A tyrosine on a strand of the target stands out at this binding site, with an acidic loop on one side and a hydrophobic patch nearby. The target is a nuclear transport factor 2 family protein from Actinomycetes, and the binder is a 63-residue minibinder with an N-terminal loop and two helices. Every structure and binding effect described here is predicted by computation, not measured.

Target sequence: MTDTFTEYAPGMLPAPVLAYLDARDASRYSDATALFAADAVVFDDGKTYEGGDAIDAWIRESSTEYTYTSTRIGQELVDDDHAVVLVRLDGDFPGGTVTLRYGFELRDGRIDRLAITV

Starting binder: SEVRRTLTRSELRLIIRSAMREYREAKRRARASGGSEEARREVAEARRRLLMLIYLLDMMMSR

Mutations are always in the binder. Each mutant is compared with the baseline, the best design up to that point.

## R4A

Loop residue R4 hydrogen-bonds to target T67 and rests against target T69. What affinity change is expected for R4A? None to speak of.

Alanine only grazes target Y68 and T69, while binder E2 gains a hydrogen bond to target T71, which may offset the loss. The baseline stays.

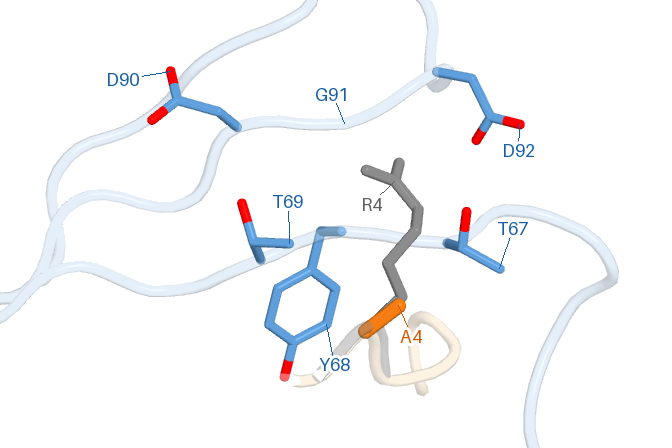
R4A near target T67, Y68 and T69, with the old side chain gray, the new one orange and target residues blue. These views use one predicted model apiece and draw its polar contacts as dashes; the text counts only contacts that most of the models share.

## T6M/T8L

In the same loop, T6 hydrogen-bonds to target S63 and T8 leans on target E61. Is T6M/T8L predicted to make the association less stable? Yes, far less stable.

No reliable pose emerges, and the pair is dropped. Greasy side chains may suit this polar stretch of the target poorly, though neither mutation can be blamed alone.

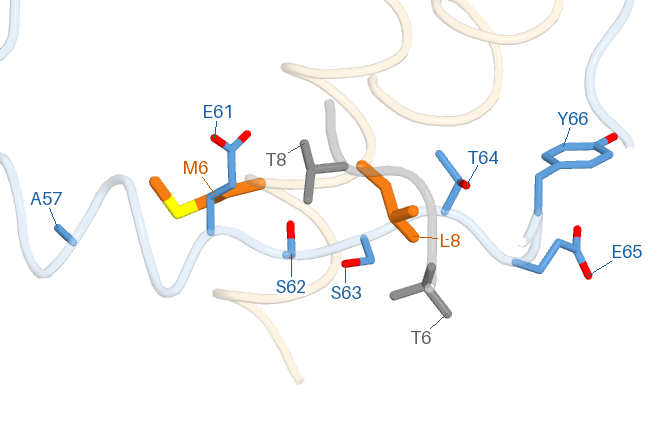
T6M/T8L laid onto the baseline's pose, near target E61, S63 and T64.

## R13P

R13, in the first helix, lies against target D45 and the like-charged K47. Does modelled binding get worse or better with R13P? Worse, most likely.

Proline hardly reaches target D45, and the binder's contacts from S18 to target V118 and from R49 to target G95 disappear. Lacking a backbone NH, proline probably also strains the helix. R13 stays.

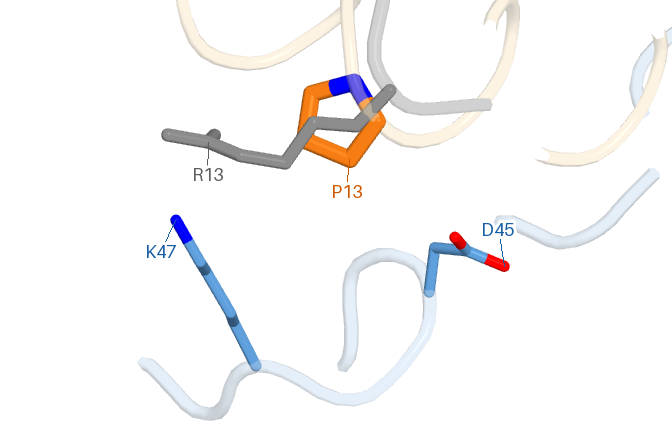
R13P beside target D45 and K47.

## R5E/S10A/E11K

R5 sits against target R24, D25 and Y68. Both R5 and E11 hydrogen-bond to target Y68, and S10 to target E61. Does R5E/S10A/E11K favour or disfavour predicted binding? It strongly disfavours it.

Only the backbone hydrogen bonds survive at these positions. E5 now lies near the target's negative D25, and K11, though it reaches target L89 and L100, lies near the positive R24. Lost bonds and charge repulsion plausibly add up, and the baseline stands.

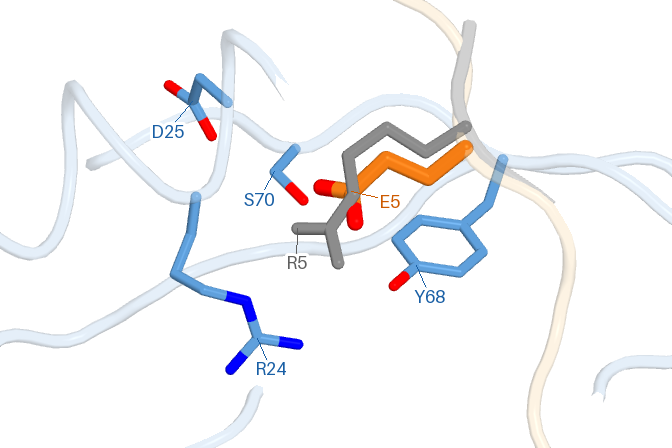
R5E near target R24, D25 and Y68.

## S10H/L53F

S10 hydrogen-bonds to target E61 through both backbone and side chain, and L53, in the second helix, touches target P94. Is S10H/L53F a predicted gain, a loss or neutral? A large loss.

The mutant has no dependable pose and is set aside. Either new ring might crowd the interface.

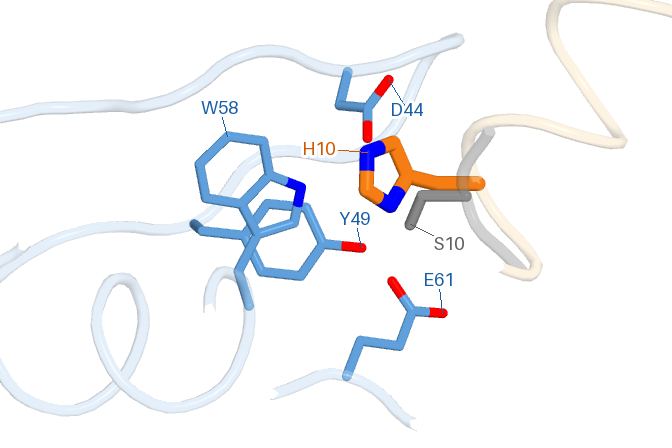
S10H near target D44, Y49, W58 and E61.

## R9W/L14I

In the first helix, R9 only brushes target E61 and S62, whereas L14 nestles among target D45, L100, I116, T117 and V118. How is affinity expected to change with R9W/L14I? It falls sharply.

W9 hydrogen-bonds to target S62 and touches T64 there, and binder R13 gains a salt bridge to target D44. However, I14 keeps only target D45. The likeliest explanation is that isoleucine, branching close to the backbone, cannot reach the hydrophobic patch as leucine does. Neither mutation is kept.

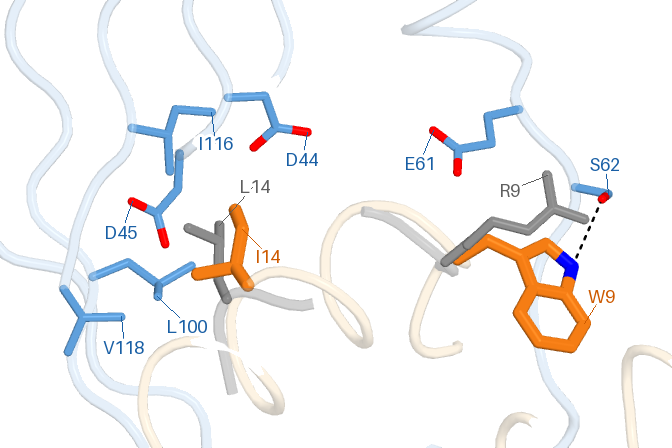
R9W/L14I with target E61, S62, L100, I116 and V118.

## E2N/V3I/R49N

Loop residues E2 and V3 skim target T69, and V3 also skims target D25 and Y68. R49, in the second helix, meets target G95. Does E2N/V3I/R49N destabilise the modelled association? No, it becomes more stable.

N2 and I3 remain marginal, N49 rests on target P94, and binder R5 gains a hydrogen bond to the backbone of target R24. Binder L56 lets go of target P94. These small shifts single out no one mutation, and all three enter the baseline.

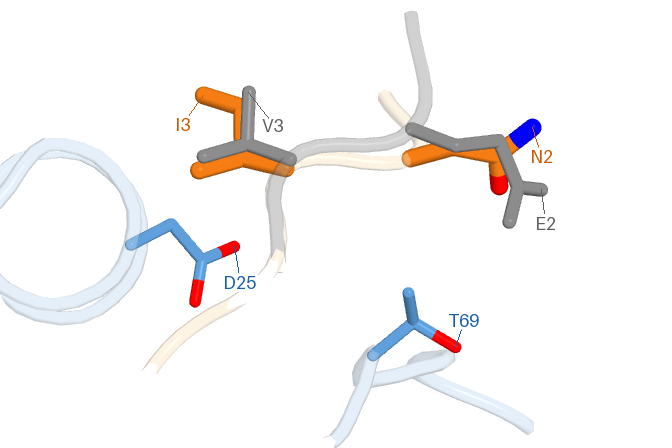
E2N/V3I beside target D25 and T69.

## T6R/M52Q

T6 hydrogen-bonds to target S63, and M52, in the second helix, lies on target P94. Is binding predicted to get worse or better with T6R/M52Q? Better, most likely.

R6 lies along target S63 without the hydrogen bond, Q52 keeps target P94, and binder T8 gains a hydrogen bond to target E61. A positive side chain may suit this acidic loop, although Q52 could also contribute. Both are carried forward.

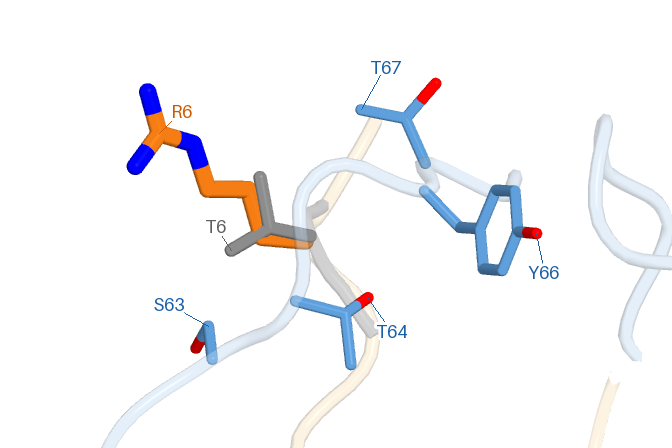
T6R near target S63, T64 and Y66.

## S1D/L12T

S1 forms a backbone hydrogen bond with target S70, and L12, in the first helix, lightly touches target T64. In the prediction, does S1D/L12T favour or disfavour binding? It disfavours binding.

D1 holds no lasting contact, and T12 still only grazes target T64. The terminus may have loosened, or threonine may support the helix less well than leucine; the contacts do not settle it. The baseline is unchanged.

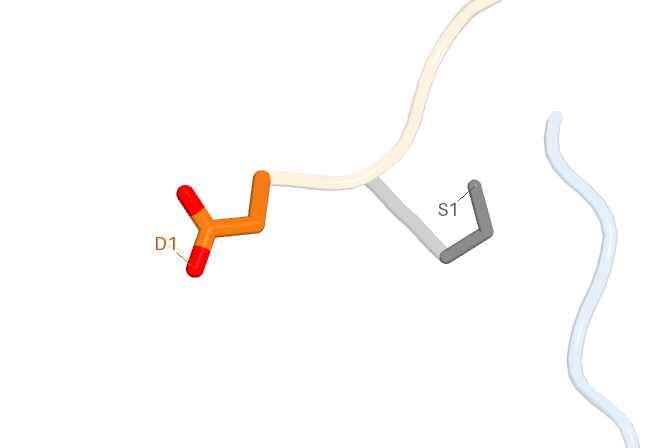
S1D, with the old binder laid onto the new pose and no target residue close enough to draw.

## I15V

I15, in the first helix, sits against the target's hydrophobic F93 and V98. Does I15V count as a computed gain, a loss or neutral? A gain.

Valine keeps both partners with one carbon fewer. It may fit a tight space more comfortably, though the contacts themselves show no difference. V15 joins the baseline.

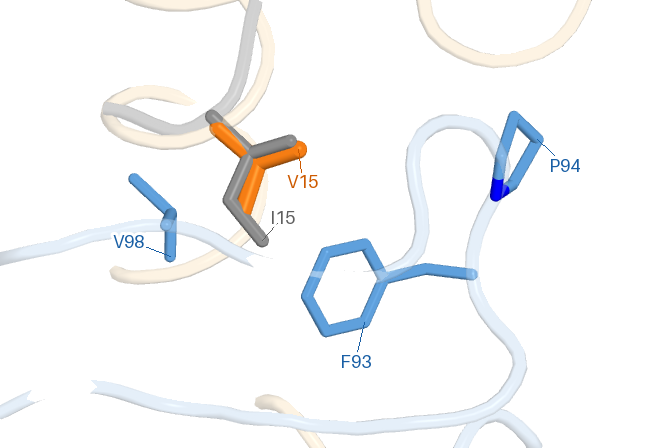
I15V with target F93, P94 and V98.

## V15Y/R17Y/N49R

V15 touches target F93 and V98, R17 forms a salt bridge with target D45 and rests on target V118, and N49 meets target P94. What is the expected affinity change for V15Y/R17Y/N49R? A large decrease.

No convincing pose is found, and the baseline holds. N49R merely restores a starting residue, so suspicion falls on the tyrosines, especially at position 15, where smaller was better.

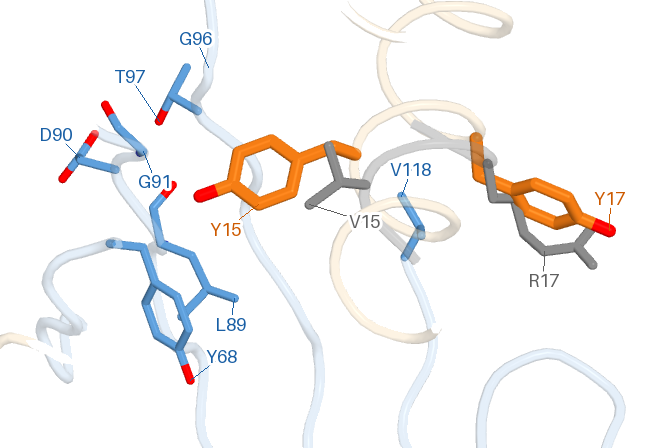
V15Y/R17Y near target Y68, L89, G91 and V118.

## R21Q

R21, further along the first helix, now makes only glancing contact with target V118. Is the association predicted to be less stable with R21Q? No, stability is about the same.

Glutamine is just as peripheral, so the charge here seems to matter little. R21 remains.

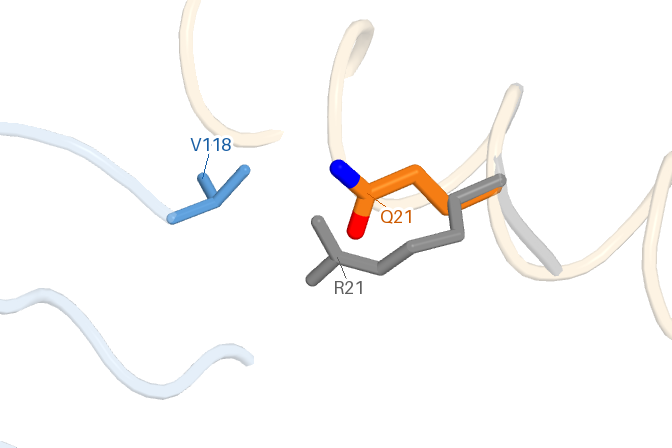
R21Q beside target V118.

## R9K/R17Y

R9 now hydrogen-bonds to target S62 through backbone and side chain, while R17 pairs with target D45 and touches target V118. Does computed binding get worse or better with R9K/R17Y? Most likely neither.

K9 keeps the backbone bond, and Y17 keeps target V118 without the salt bridge, which therefore looks dispensable. Tolerance of Y17 also points to V15Y as the main problem in V15Y/R17Y/N49R. The baseline stays.

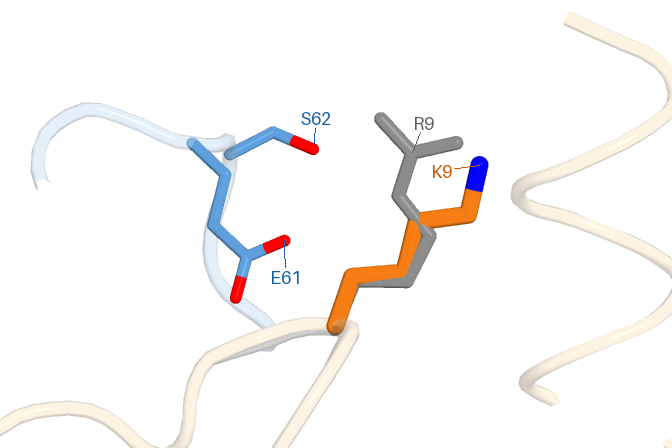
R9K beside target E61 and S62.

## R6E/L7Y

In the baseline, R6 touches target S63 and forms a salt bridge with target E65. L7 tucks against target Y66, Y68 and F93, its backbone bonded to target T64 and Y66. Is R6E/L7Y expected to favour or disfavour binding? It disfavours it heavily.

The mutant yields no trustworthy pose and is discarded. Glutamate would probably repel target E65, and tyrosine may be too large for the aromatic pocket.

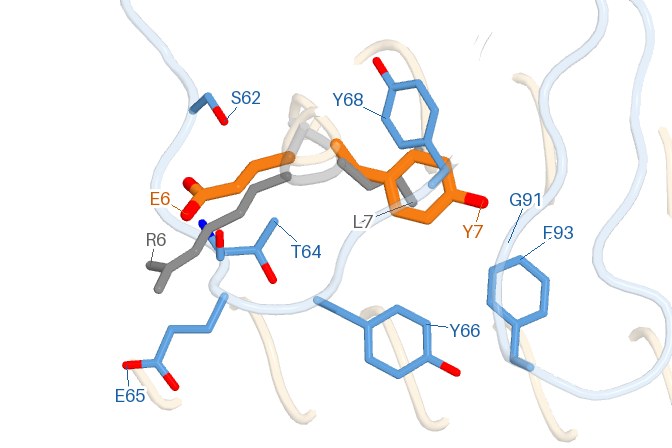
R6E/L7Y near target E65, Y66, Y68 and F93.

## I3A/S18E/L56K

I3 touches target D25, S18 in the first helix skims target V98 and V118, and L56 in the second lies on target T64 and Y66. Is I3A/S18E/L56K modelled as a gain, a loss or neutral? Neutral.

A3 makes little contact, and binder S1 loses its bond to target S70. Meanwhile, E18 reaches target V98, and K56 keeps leucine's partners while adding a salt bridge to target E65. Gains and losses may cancel, and none of the three is adopted.

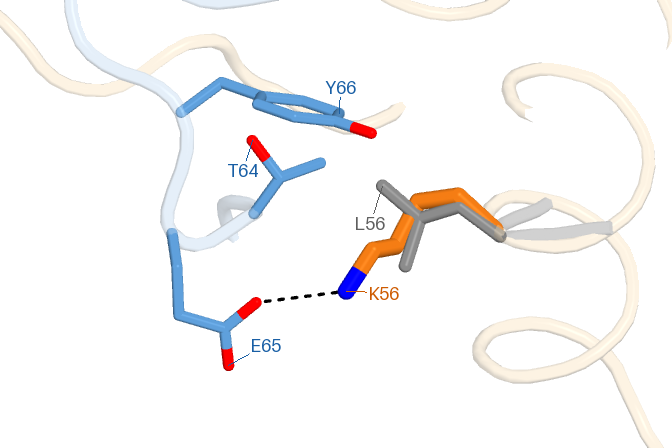
L56K with target T64, E65 and Y66.

## S18E

S18 sits at the fringe of target V98 and V118. What affinity change is expected for S18E alone? Essentially none.

Glutamate again lies against target V98, but a charged side chain probably gains little from a hydrophobic neighbour. S18 stays.

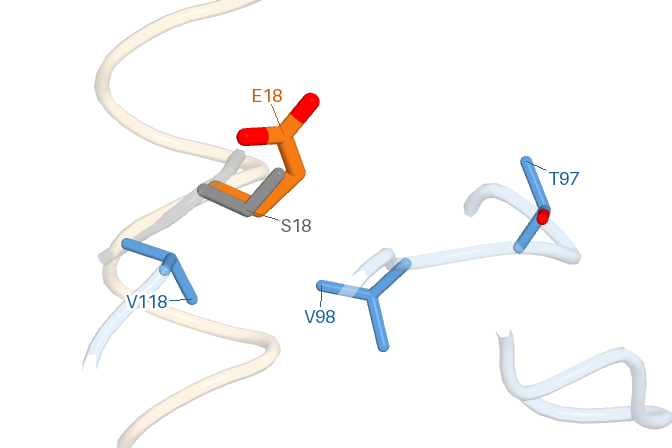
S18E near target T97, V98 and V118.

## L7F/R9L/R17N

L7 occupies the pocket of target Y66, Y68 and F93, R9 bonds to target S62, and R17 pairs with target D45. Does L7F/R9L/R17N make the predicted association less stable? Yes, much less stable.

F7 keeps its backbone bonds and also touches target T64 and L89, and N17 hydrogen-bonds to target D45. But L9 loses the bonds to target S62, and binder T8 loses its bond to target E61. The larger ring may displace the neighbouring residues, though R9L could also be responsible. The baseline stands.

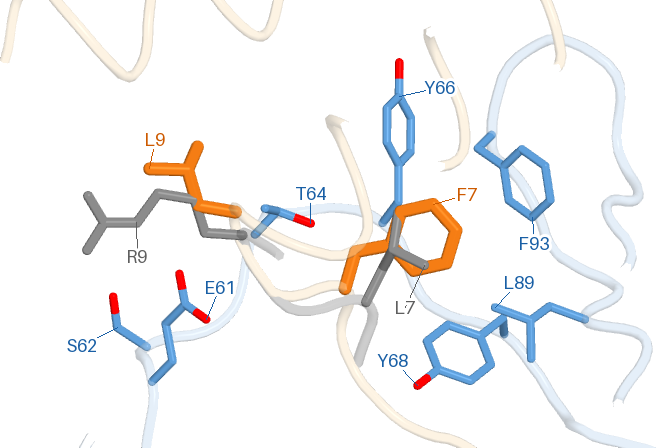
L7F/R9L with target E61, S62, Y66, Y68, L89 and F93.

## M59E

M59, late in the second helix, has no persistent contact with the target. Is modelled binding worse or better with M59E? Most likely neither.

Glutamate makes no lasting contact either, as expected for a position outside the interface. M59 is retained.

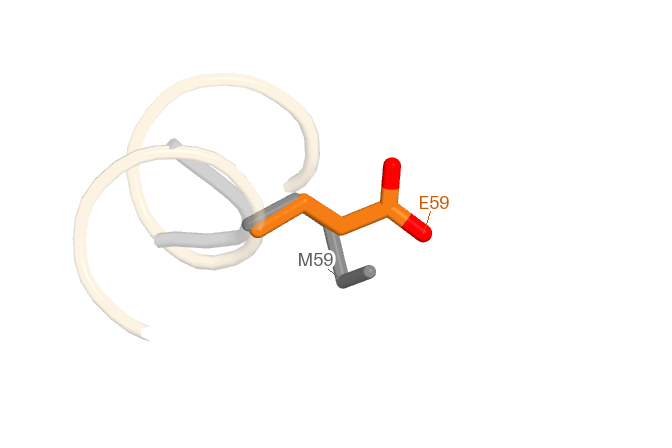
M59E, with no target residue close enough to draw.

## S10H/M60S

S10 hydrogen-bonds to target E61, and M60, near the end of the second helix, touches target T64. Does S10H/M60S favour or disfavour computed binding? It disfavours binding.

H10 keeps the hydrogen bonds and adds contact with target D44 and W58, but binder T8 leaves target E61 and binder L14 leaves target T117. S60 loses its hold on the target. Both mutants carrying S10H do worse, which suggests crowding, although it is never tested alone. Neither mutation is kept.

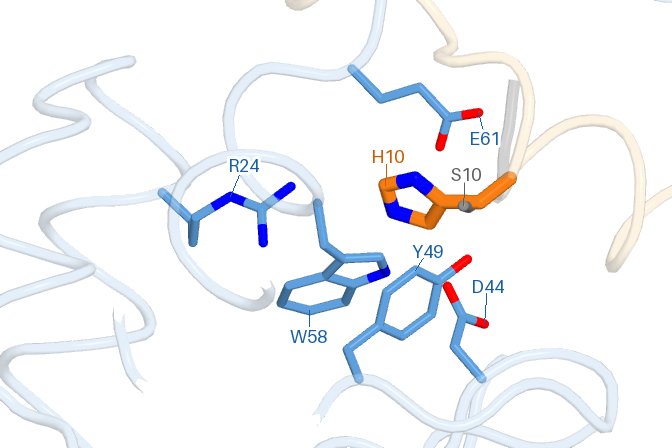
S10H among target D44, Y49, W58 and E61.

## What the target wants

The best design carries E2N/V3I/T6R/I15V/R49N/M52Q. Its interface is modelled with confidence, and it is predicted to bind far better than the starting design.

Final binder: SNIRRRLTRSELRLVIRSAMREYREAKRRARASGGSEEARREVAEARRNLLQLIYLLDMMMSR

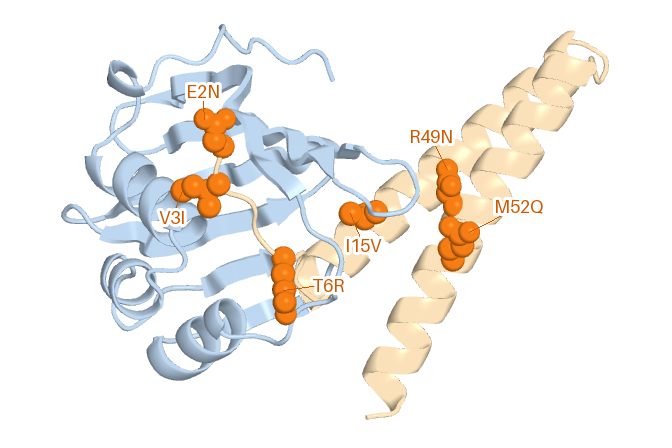
The final complex, with the target pale blue, the binder pale orange and side chains that differ from the start as orange spheres.

The predictions favour a binder whose N-terminal loop makes backbone hydrogen bonds to target T64, Y66 and Y68, with R5 and E11 also bonding to the Y68 side of the site. They favour modest aliphatic side chains in the hydrophobic core of the interface: leucine at 7 against target Y66, Y68 and F93, leucine at 14 against target L100, I116 and V118, and valine at 15 against target F93 and V98.

Along the target's acidic loop, the preferred pattern is arginine at 6 near E65, small hydroxyl residues at 8 and 10 for E61, and arginine or lysine at 9 for S62. Binder R13 suits target D45, and neutral amides at 49 and 52 are compatible with target P94. Binder positions 4, 17, 18, 21 and 59 look more forgiving.

The predictions argue against proline at 13. With less certainty, since these mutations come in groups, they also disfavour rings at 7, 10 and 15, isoleucine at 14, and charge reversals at 5, 6 and 11. An extra contact seems to be worth little if it disturbs the neighbouring ones.